The target is a co-chaperone DjlA N-terminal domain-containing protein from Methyloceanibacter: MANRAHFRTIGRAETQEEEPAVSDEISKCDVILRAMVAMAGADGHLDSREVSLIQEIYEDCTGKALAADAVARAAQENTEAEFRDSLVAITPSLDHITKDEILCAAYRVLLADNRVAGEERKELHDMAKALKVSEIHLSALLEELAATLHQ

The starting binder is a nanobody: QWQLVESGGGLVQAGGSLRLSCTASGFTVRRADVGWYRQTAGNEREWVAAIYSIGLPRYADSVKGRFTISRDNAKNTVYLQMNSLKPEDTAVYYCAAGDGSGFITRGNFQYWGQGTPVTVSS

Predicted structure:
């Protein structure tokens, strides 16, 4: 039965017509944006390095430019606590690759501030907890990401 | 219309090597997450490796240290170099891709190739 690699792109559907109804629910790139702005807003500031990095990551994800004032609006609309609650709700729908990408994007924003304070690392840990990602997995992921970024 | 075409599969002795290729059309692999899955008869598809859009490679524990995933943006192709092959690596290998335009309720990969068989003889 595995030969449904063609197209329905599935596994999903056996059964249904669900696809039309859910096609506009939650975009991966929008979740990544919300994670980045939640991380950036944690210390009360959006500096230009964080904004530029958020724009770059979003544009790479979507192929569409993101204006700086749109970053600011997203940050106002997405408090850390609200984002964490949203993550808990959607985590059963996420595969491990999407969870990794959310955490990687958040970590890159944390590093751009050049201030790795305990509160900001705690927020990343809380995000991983909401995603049901273990501390061991998170540590390995971030070490491998750091090695990739230094190349 | 996206397409993924795998190639490079075949028969190889245990301990040997193969390189699988996955060439994309209709999107660029630079913006995409590209993954490899494998499937044996009667079993569910098993994740093997992926290279994320940011360039980060990730591997299943069963292949870590033996397989390497890489991306050649000029050829719009992702490779899976498989070394130190074992009989348990025998499977049909599928390439999959997603570019972030999909919805998380459908998983990360929207498009799949037709698969390339790999047989590792003892």
């Amino acid at each position: 039965m595995a030969n449904r690699a063609h197209f329905r792109t599935i596994g999903r559907a056996e059964t249904q017509e669900e696809e039309p109804a859910v096609s506009d629910e939650i975009s991966k790139c929008d979740v990544i944006l919300r994670a980045m702005v939640a991380m950036a807003g944690a210390d009360g500031h959006l500096d230009s390095r964080e904004v530029s990095l958020i724009q770059e990551i979003y544009e790479d994800c979507t192929g569409k430019a993101l204006a700086a004032d749109a970053v600011a609006r997203a940050a106002q609309e997405n408090t850390e606590a609200e984002f964490r609650d949203s993550l808990v709700a959607i985590t059963p729908s996420l595969d491990h690759i999407t969870k990794d990408e959310i955490l990687c994007a958040a970590y890159r924003v944390l590093l751009a501030d050049n201030r790795v304070a305990g509160e900001e690392r705690k927020e990343l840990h809380d995000m991983a907890k909401a995603l049901k990602v273990s501390e061991i997995h998170l540590s390995a992921l971030l070490e491998e990401l750091a090695a990739t970024l230094h190349q | 219309q996206w397409q993924l075409v795998e190639s490079g599969g075949g028969l190889v002795q245990a301990g040997g090597s193969l390189r699988l290729s996955c060439t994309a059309s209709g999107f660029t692999v630079r913006r995409a997450d590209v993954g490899w899955y494998r499937q044996t008869a009667g079993n569910e598809r098993e994740w093997v490796a992926a290279i994320y859009s940011i360039g980060l490679p990730r591997y299943a524990d069963s292949v870590k240290g033996r397989f390497t995933i890489s991306r050649d943006n000029a050829k719009n192709t992702v490779y899976l170099q498989m070394n130190s092959l074992k009989p348990e690596d025998t499977a049909v290998y599928y390439c999959a891709a997603g570019d972030g335009s999909g919805f998380i309720t459908r998983g990360n990969f929207q498009y799949w190739g037709q698969g390339t068989p790999v047989t590792v003889s003892s």

The site is a mostly helical surface with loops around target I26 and L94. At the start, the binder's CDR1 loop forms salt bridges with target K28 and D60, CDR2 meets I97, D100, E101 and E144, and CDR3 runs alongside D24 to K28. Numbering is sequential along each chain and follows no antibody scheme. All structures and changes in binding described here are computed predictions, and none has been confirmed by measurement.

Q: All mutations are in the binder. How does the starting design respond to R31K/A50R/G55A/R58I, in CDR1 and CDR2?

A: It becomes a far poorer predicted binder, with no reliable placement on the target. Binder R31, A50 and G55 only graze the surface, whereas R58 forms salt bridges with target D100 and E144. Isoleucine cannot pair with these acids, a plausible cause, though the round does not isolate it.

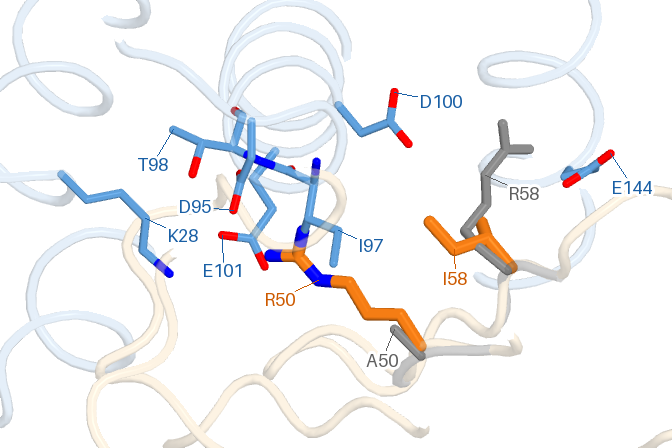
R58I and A50R are overlaid on the earlier pose near target I97, D100 and E144, with old side chains gray, new ones orange and target residues blue. Dashes in these pictures mark polar contacts in a single prediction; a bond that most other predictions lack is treated as absent in the text.

Q: What does L56Q, in CDR2, do to the starting design?

A: Computed binding falls sharply, and no convincing complex forms. The leucine rests against target E144. Glutamine is similar in size but polar, which suggests that nonpolar packing matters here even beside a charged residue.

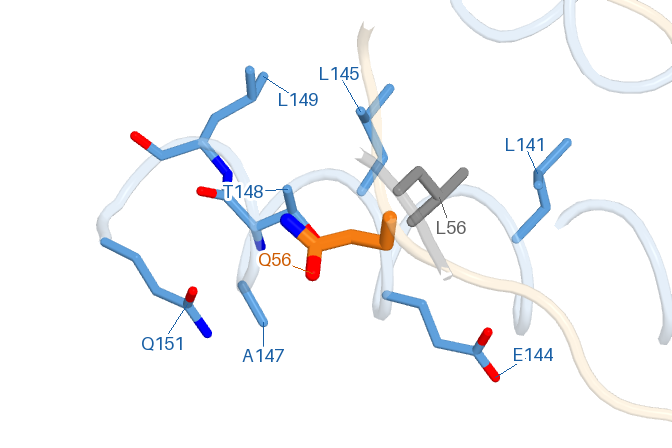
L56Q is overlaid on the earlier pose beside target L141, E144 and L145.

Q: How does F103P, in CDR3, compare with the start?

A: It ranks far higher and becomes the best design so far. Phenylalanine lies across target D24, E25 and I26, while proline keeps only D24. Nearby, however, binder I104 gains contact with target T98, and binder T105 with target S93. Binder R58 also adds a hydrogen bond to target H137. Proline restricts the backbone and may hold CDR3 in a shape that suits the site.

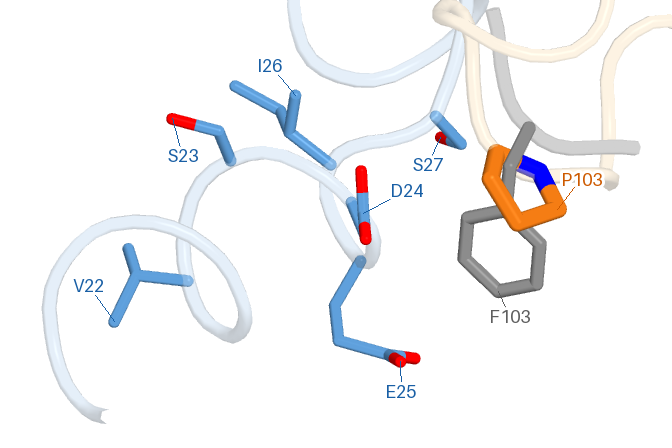
F103P is shown beside target D24, E25 and I26.

Q: With P103 in place, what comes of G98R/G100P/S101N in the same loop?

A: A predicted gain, and all three mutations are carried forward. Where glycine has no stable contact, R98 forms a salt bridge with target D95 and a hydrogen bond to target T98. P100 retains the backbone hydrogen bond with target K28 and adds packing against C29, while binder N101 reaches target T62. The binder also shifts its pose, and no single mutation can take the credit.

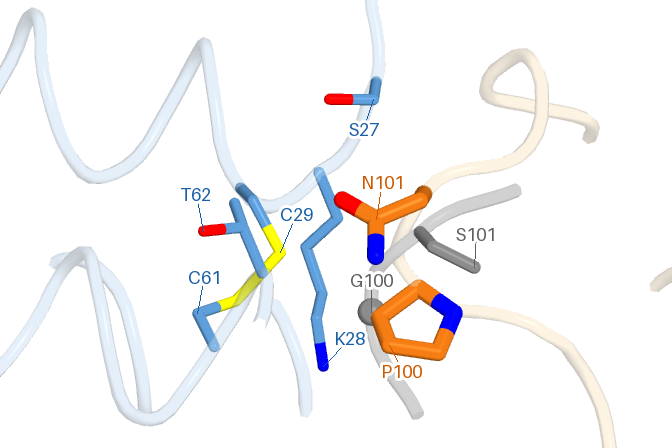
G100P and S101N are shown with target K28, C29 and T62.

Q: How does this updated design fare with S53V in CDR2?

A: It is far inferior by the score. The serine hydroxyl hydrogen-bonds to target K28, whereas valine lacks that group and leans on target C61. Binder Y52 also loses target D95, and the backbone of binder I54 loses its hydrogen bond to target E101. In this background, the new packing apparently fails to make up for the polar contacts.

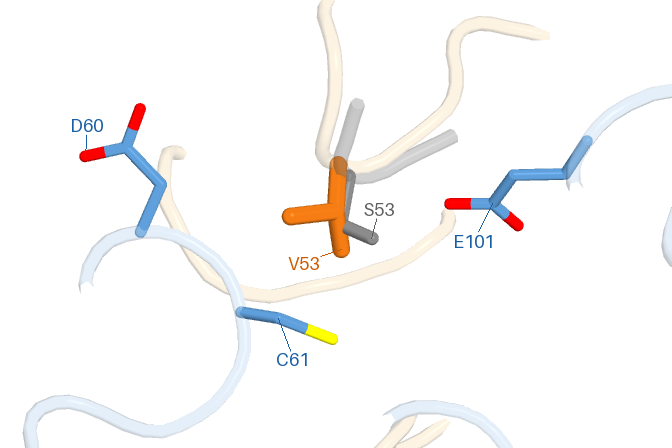
S53V is shown near target D60, C61 and E101, with the old binder overlaid on the new pose.

Q: What is the effect of I104V in CDR3?

A: A large predicted loss. Both residues make a backbone hydrogen bond with target I26 and touch I26, S27, K28, V31 and L94, so local contacts do not explain it. Farther away, binder Y52 stops packing against target D95, and binder S53 loses its bond to target K28.

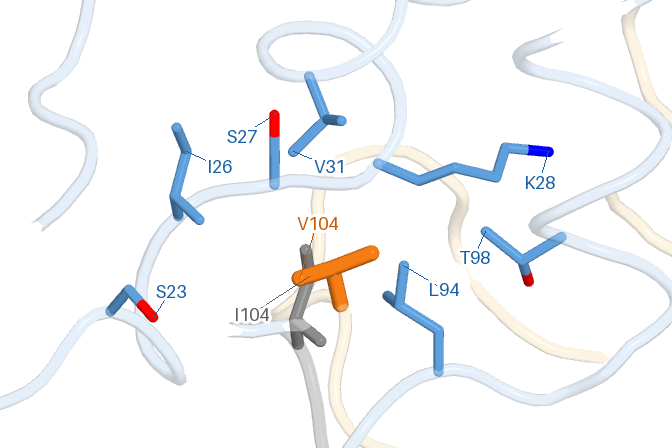
I104V is shown among target I26, K28, V31 and L94.

Q: And the same substitution in CDR2, I54V?

A: This variant ranks far lower. Isoleucine fits among target I32, I57, D60, C61 and E101, with a backbone hydrogen bond to E101. Valine, one carbon smaller, gives up I32, D60 and that bond. Binder Y52 and S53 lose hydrogen bonds too, so the mutation by itself may unsettle CDR2.

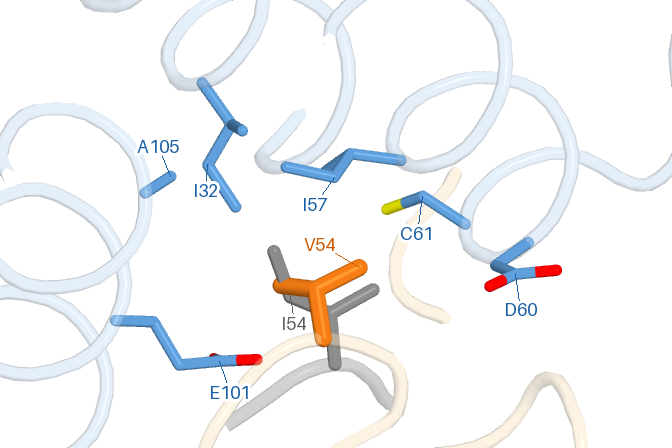
I54V is shown with target I32, I57, C61 and E101.

Q: Where does G107T, in CDR3, leave the design?

A: Computed binding goes down steeply. Glycine has no lasting contact, and threonine only brushes target S93, D95 and T98. The pose moves, and binder Y52 and S53 lose their hydrogen bonds to target D95 and K28, respectively. Here the added side chain seems to offer little in exchange.

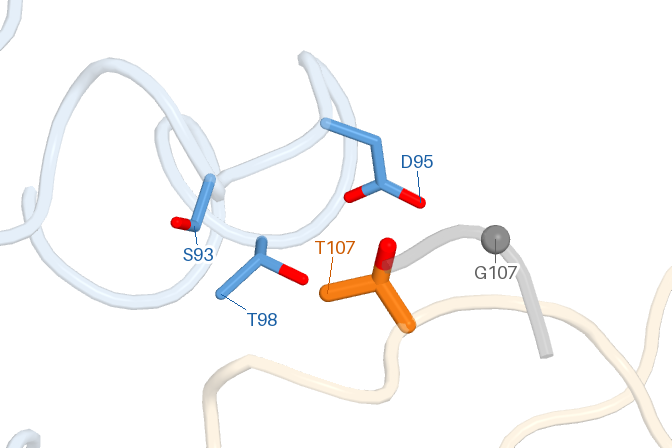
G107T is shown near target S93, D95 and T98, with the old binder overlaid on the new pose.

Q: What happens with N101R in CDR3?

A: The result is a much poorer predicted binder. Arginine touches target T62 just as asparagine does, and its charge finds no salt bridge. Some packing appears elsewhere, but the hydrogen bonds from binder Y52 and S53 again disappear, so the cost may be indirect.

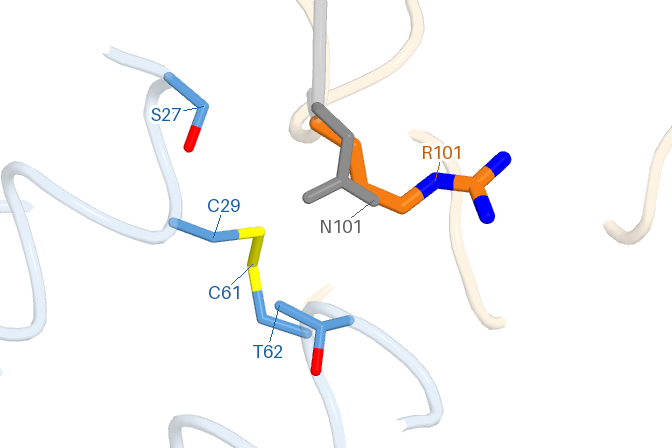
N101R is shown with target S27, C29 and T62.

Q: How does R31Y/D33Q/T105L/F109W, spanning CDR1 and CDR3, perform?

A: It ranks far below the best design so far. Packing grows, with Y31 against target D60 and G63, L105 against target R4 and I90, and W109 against target I97. But neutral Q33 merely touches target K28, where D33 forms a salt bridge, and binder I54 loses target I32. The missing charge pair may outweigh the added packing, though four simultaneous mutations leave the cause open.

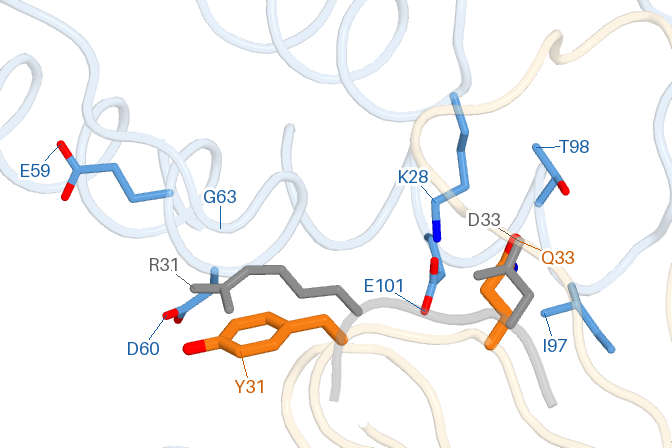
R31Y and D33Q are shown with target K28, D60 and G63.

Q: What does G107N do in CDR3?

A: It brings a large predicted loss. Like glycine, asparagine finds no steady partner. As with threonine, the pose shifts and binder Y52 and S53 lose their hydrogen bonds. Glycine may allow a loop shape that this version of the binder depends on.

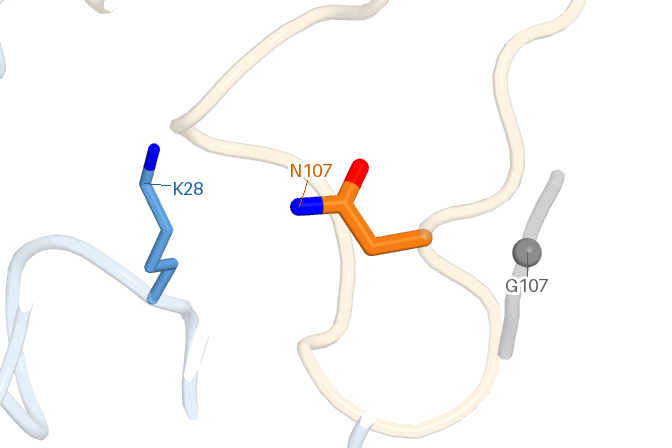
G107N is shown with target K28, with the old binder overlaid on the new pose.

Q: What about another CDR3 glycine, in G102T?

A: Computed binding goes up, making this the best design so far. Both residues only skim target I26, S27 and K28. Binder R58 gains packing against target D100, while binder P100 loses its backbone bond with target K28. These contacts do not clearly explain the gain, though threonine might help by limiting loop flexibility.

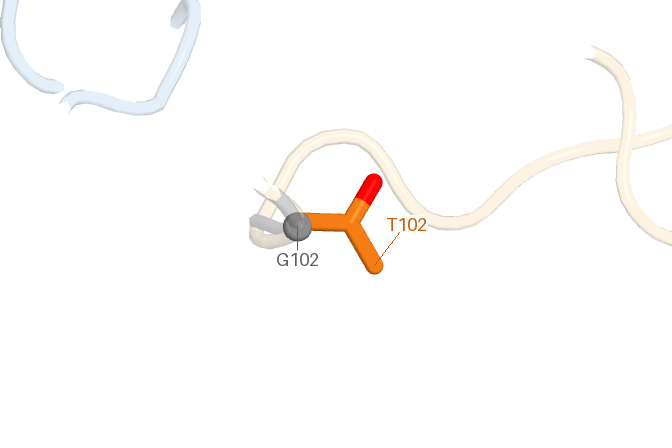
G102T is shown with no target residue near enough to draw.

Q: With T102 retained, how does R31Q/R58Y/R98L/N101L fare across the three CDRs?

A: It is far inferior by the score and cannot be placed with confidence. The mutations remove the arginines that pair with target acids, R58 with D100 and E144, and R98 with D95. Leucine also cannot reproduce the hydrogen bond from binder N101 to the backbone of target T62. Losing so much positive charge against an acidic surface is a likely contributor.

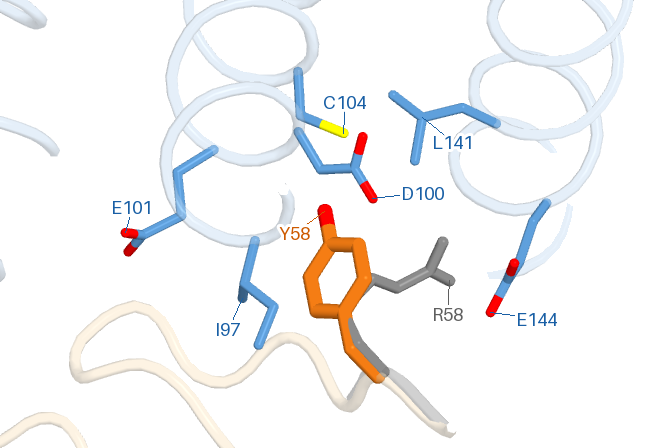
R58Y is overlaid on the earlier pose near target I97, D100 and E144.

Q: What follows from D33E/S53E/P100V/T105Q, also spread over all three loops?

A: Computed binding drops a long way. E33 keeps the salt bridge with target K28, V100 packs more widely than proline, and Q105 bonds to the backbone of target I26. However, E53 trades serine's hydrogen bonds to target K28 and E101 for packing on C61 and a backbone bond to E101. It also puts another negative charge beside that glutamate, so repulsion may contribute.

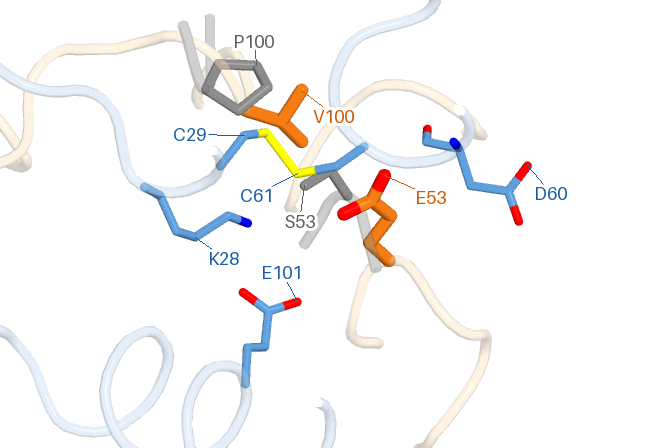
S53E and P100V are shown with target K28, C29, C61 and E101.

Q: How does I54V/P100S/I104V/G107D, in CDR2 and CDR3, compare?

A: It is a far poorer predicted binder. V54 makes only glancing contact where isoleucine is well packed, and D107 scarcely reaches target D95, itself an acid. Binder S100 bonds through its backbone to target K28, and V104 keeps its bond with target I26. Loosening of CDR2 is one possible cause, as binder Y52 and S53 also lose hydrogen bonds.

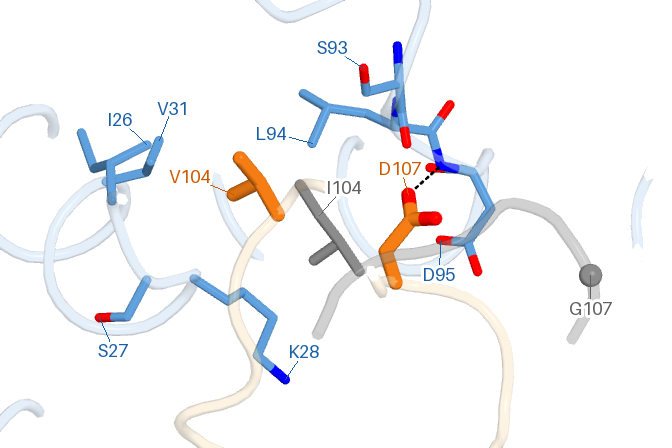
I104V and G107D are shown with target I26, K28, L94 and D95.

Q: What does I104V do alone, now that the binder carries T102?

A: Predicted binding is essentially unchanged, and I104 stays. Valine preserves the backbone bond with target I26 and the packing against S27, K28, I90 and L94, while binder P100 regains its backbone bond with K28. The same mutation is costly before G102T, so its effect evidently depends on the surrounding loop.

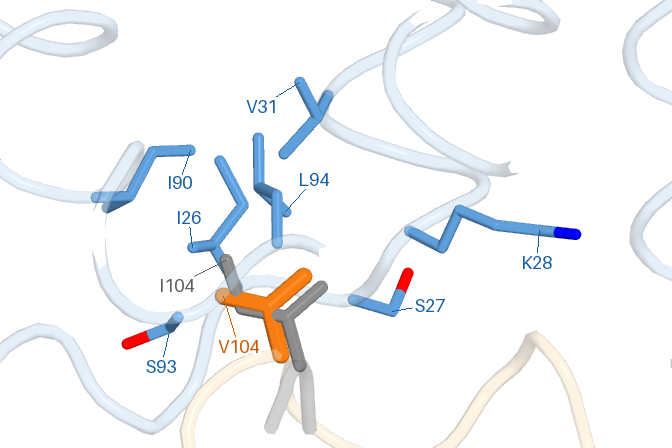
I104V is shown among target I26, K28, I90 and L94.

Q: What is the result of Y52F/I54V/R58Y/R106S, mostly in CDR2?

A: A large predicted loss, with no dependable pose. Phenylalanine lacks the hydroxyl through which Y52 bonds to target D95, and tyrosine cannot replace the salt bridges of binder R58. V54 trims a well-packed side chain, while R106 has no stable contact to lose. Every round that replaces R58 loses the pose, although none changes it alone.

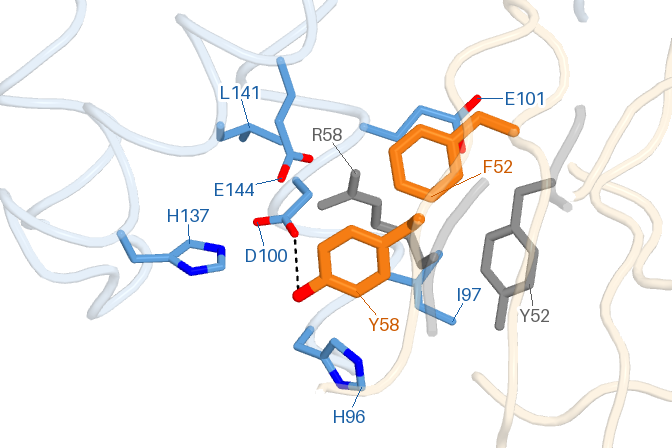
R58Y and Y52F are overlaid on the earlier pose near target I97, D100 and E144.

Q: How does S53V/I54V/R106N/G107T, in CDR2 and CDR3, fare?

A: It is superior by the score, and all four mutations are kept. V53 exchanges hydrogen bonds with target K28 and E101 for packing against D60. V54 touches target I57, C61 and E101 and this time keeps I32. T107 now hydrogen-bonds to target D95, and binder L56 gains target C104. N106, like the arginine before it, has no steady contact. S53V, I54V and G107T each cause a large predicted loss alone in an earlier background. They may accommodate one another, or benefit from T102 or N106, but this round cannot separate those explanations.

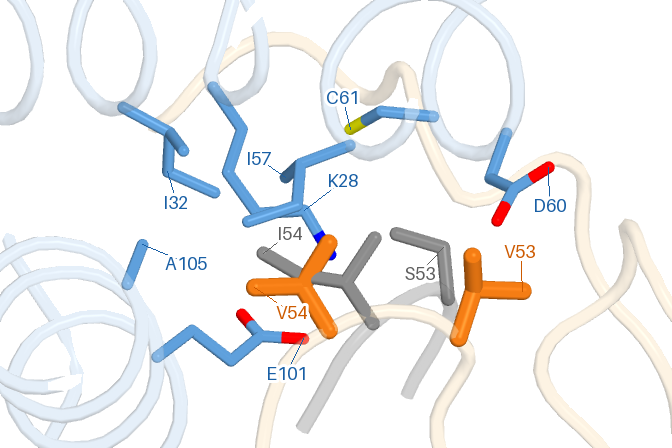
I54V and S53V are shown with target I32, I57, D60, C61 and E101.

That design is the best overall and a far better predicted binder than the start, with a confidently modelled interface. It carries S53V/I54V/G98R/G100P/S101N/G102T/F103P/R106N/G107T: QWQLVESGGGLVQAGGSLRLSCTASGFTVRRADVGWYRQTAGNEREWVAAIYVVGLPRYADSVKGRFTISRDNAKNTVYLQMNSLKPEDTAVYYCAARDPNTPITNTNFQYWGQGTPVTVSS

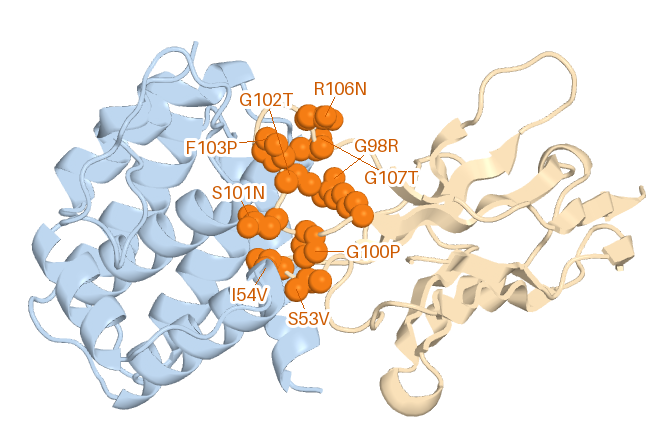
The final complex is shown with the target pale blue, the binder pale orange and side chains that differ from the start as orange spheres.

For this target, the predictions favor complementary charges around nonpolar packing. Binder R30 and R31 pair with target D60, binder D33 with target K28, and binder R58 with target D100 and E144. In CDR2, they favor aromatic Y52 against target I97, a branched nonpolar residue at position 54 against target I32, I57 and C61, and leucine at 56 against target C104, E144 and L145.

In CDR3, they favor proline at 103 and threonine at 102, each supported by a single mutation and perhaps acting through loop shape. The backbone at binder positions 100, 102 and 104 hydrogen-bonds to target K28 and I26, while nonpolar I104 lies against target I90 and L94. Small polar side chains complete the interface, with binder N101 bonding to target S27 and C29, and binder T107 to target D95.

The predictions argue against polar glutamine at binder position 56 and, less directly, against removing the charges at 33 and 58 or adding an acid near target E101. Arginine at binder position 101 is also disfavored. Choices at 53, 54, 104 and 107 depend on the rest of the binder, so they are best judged in combination.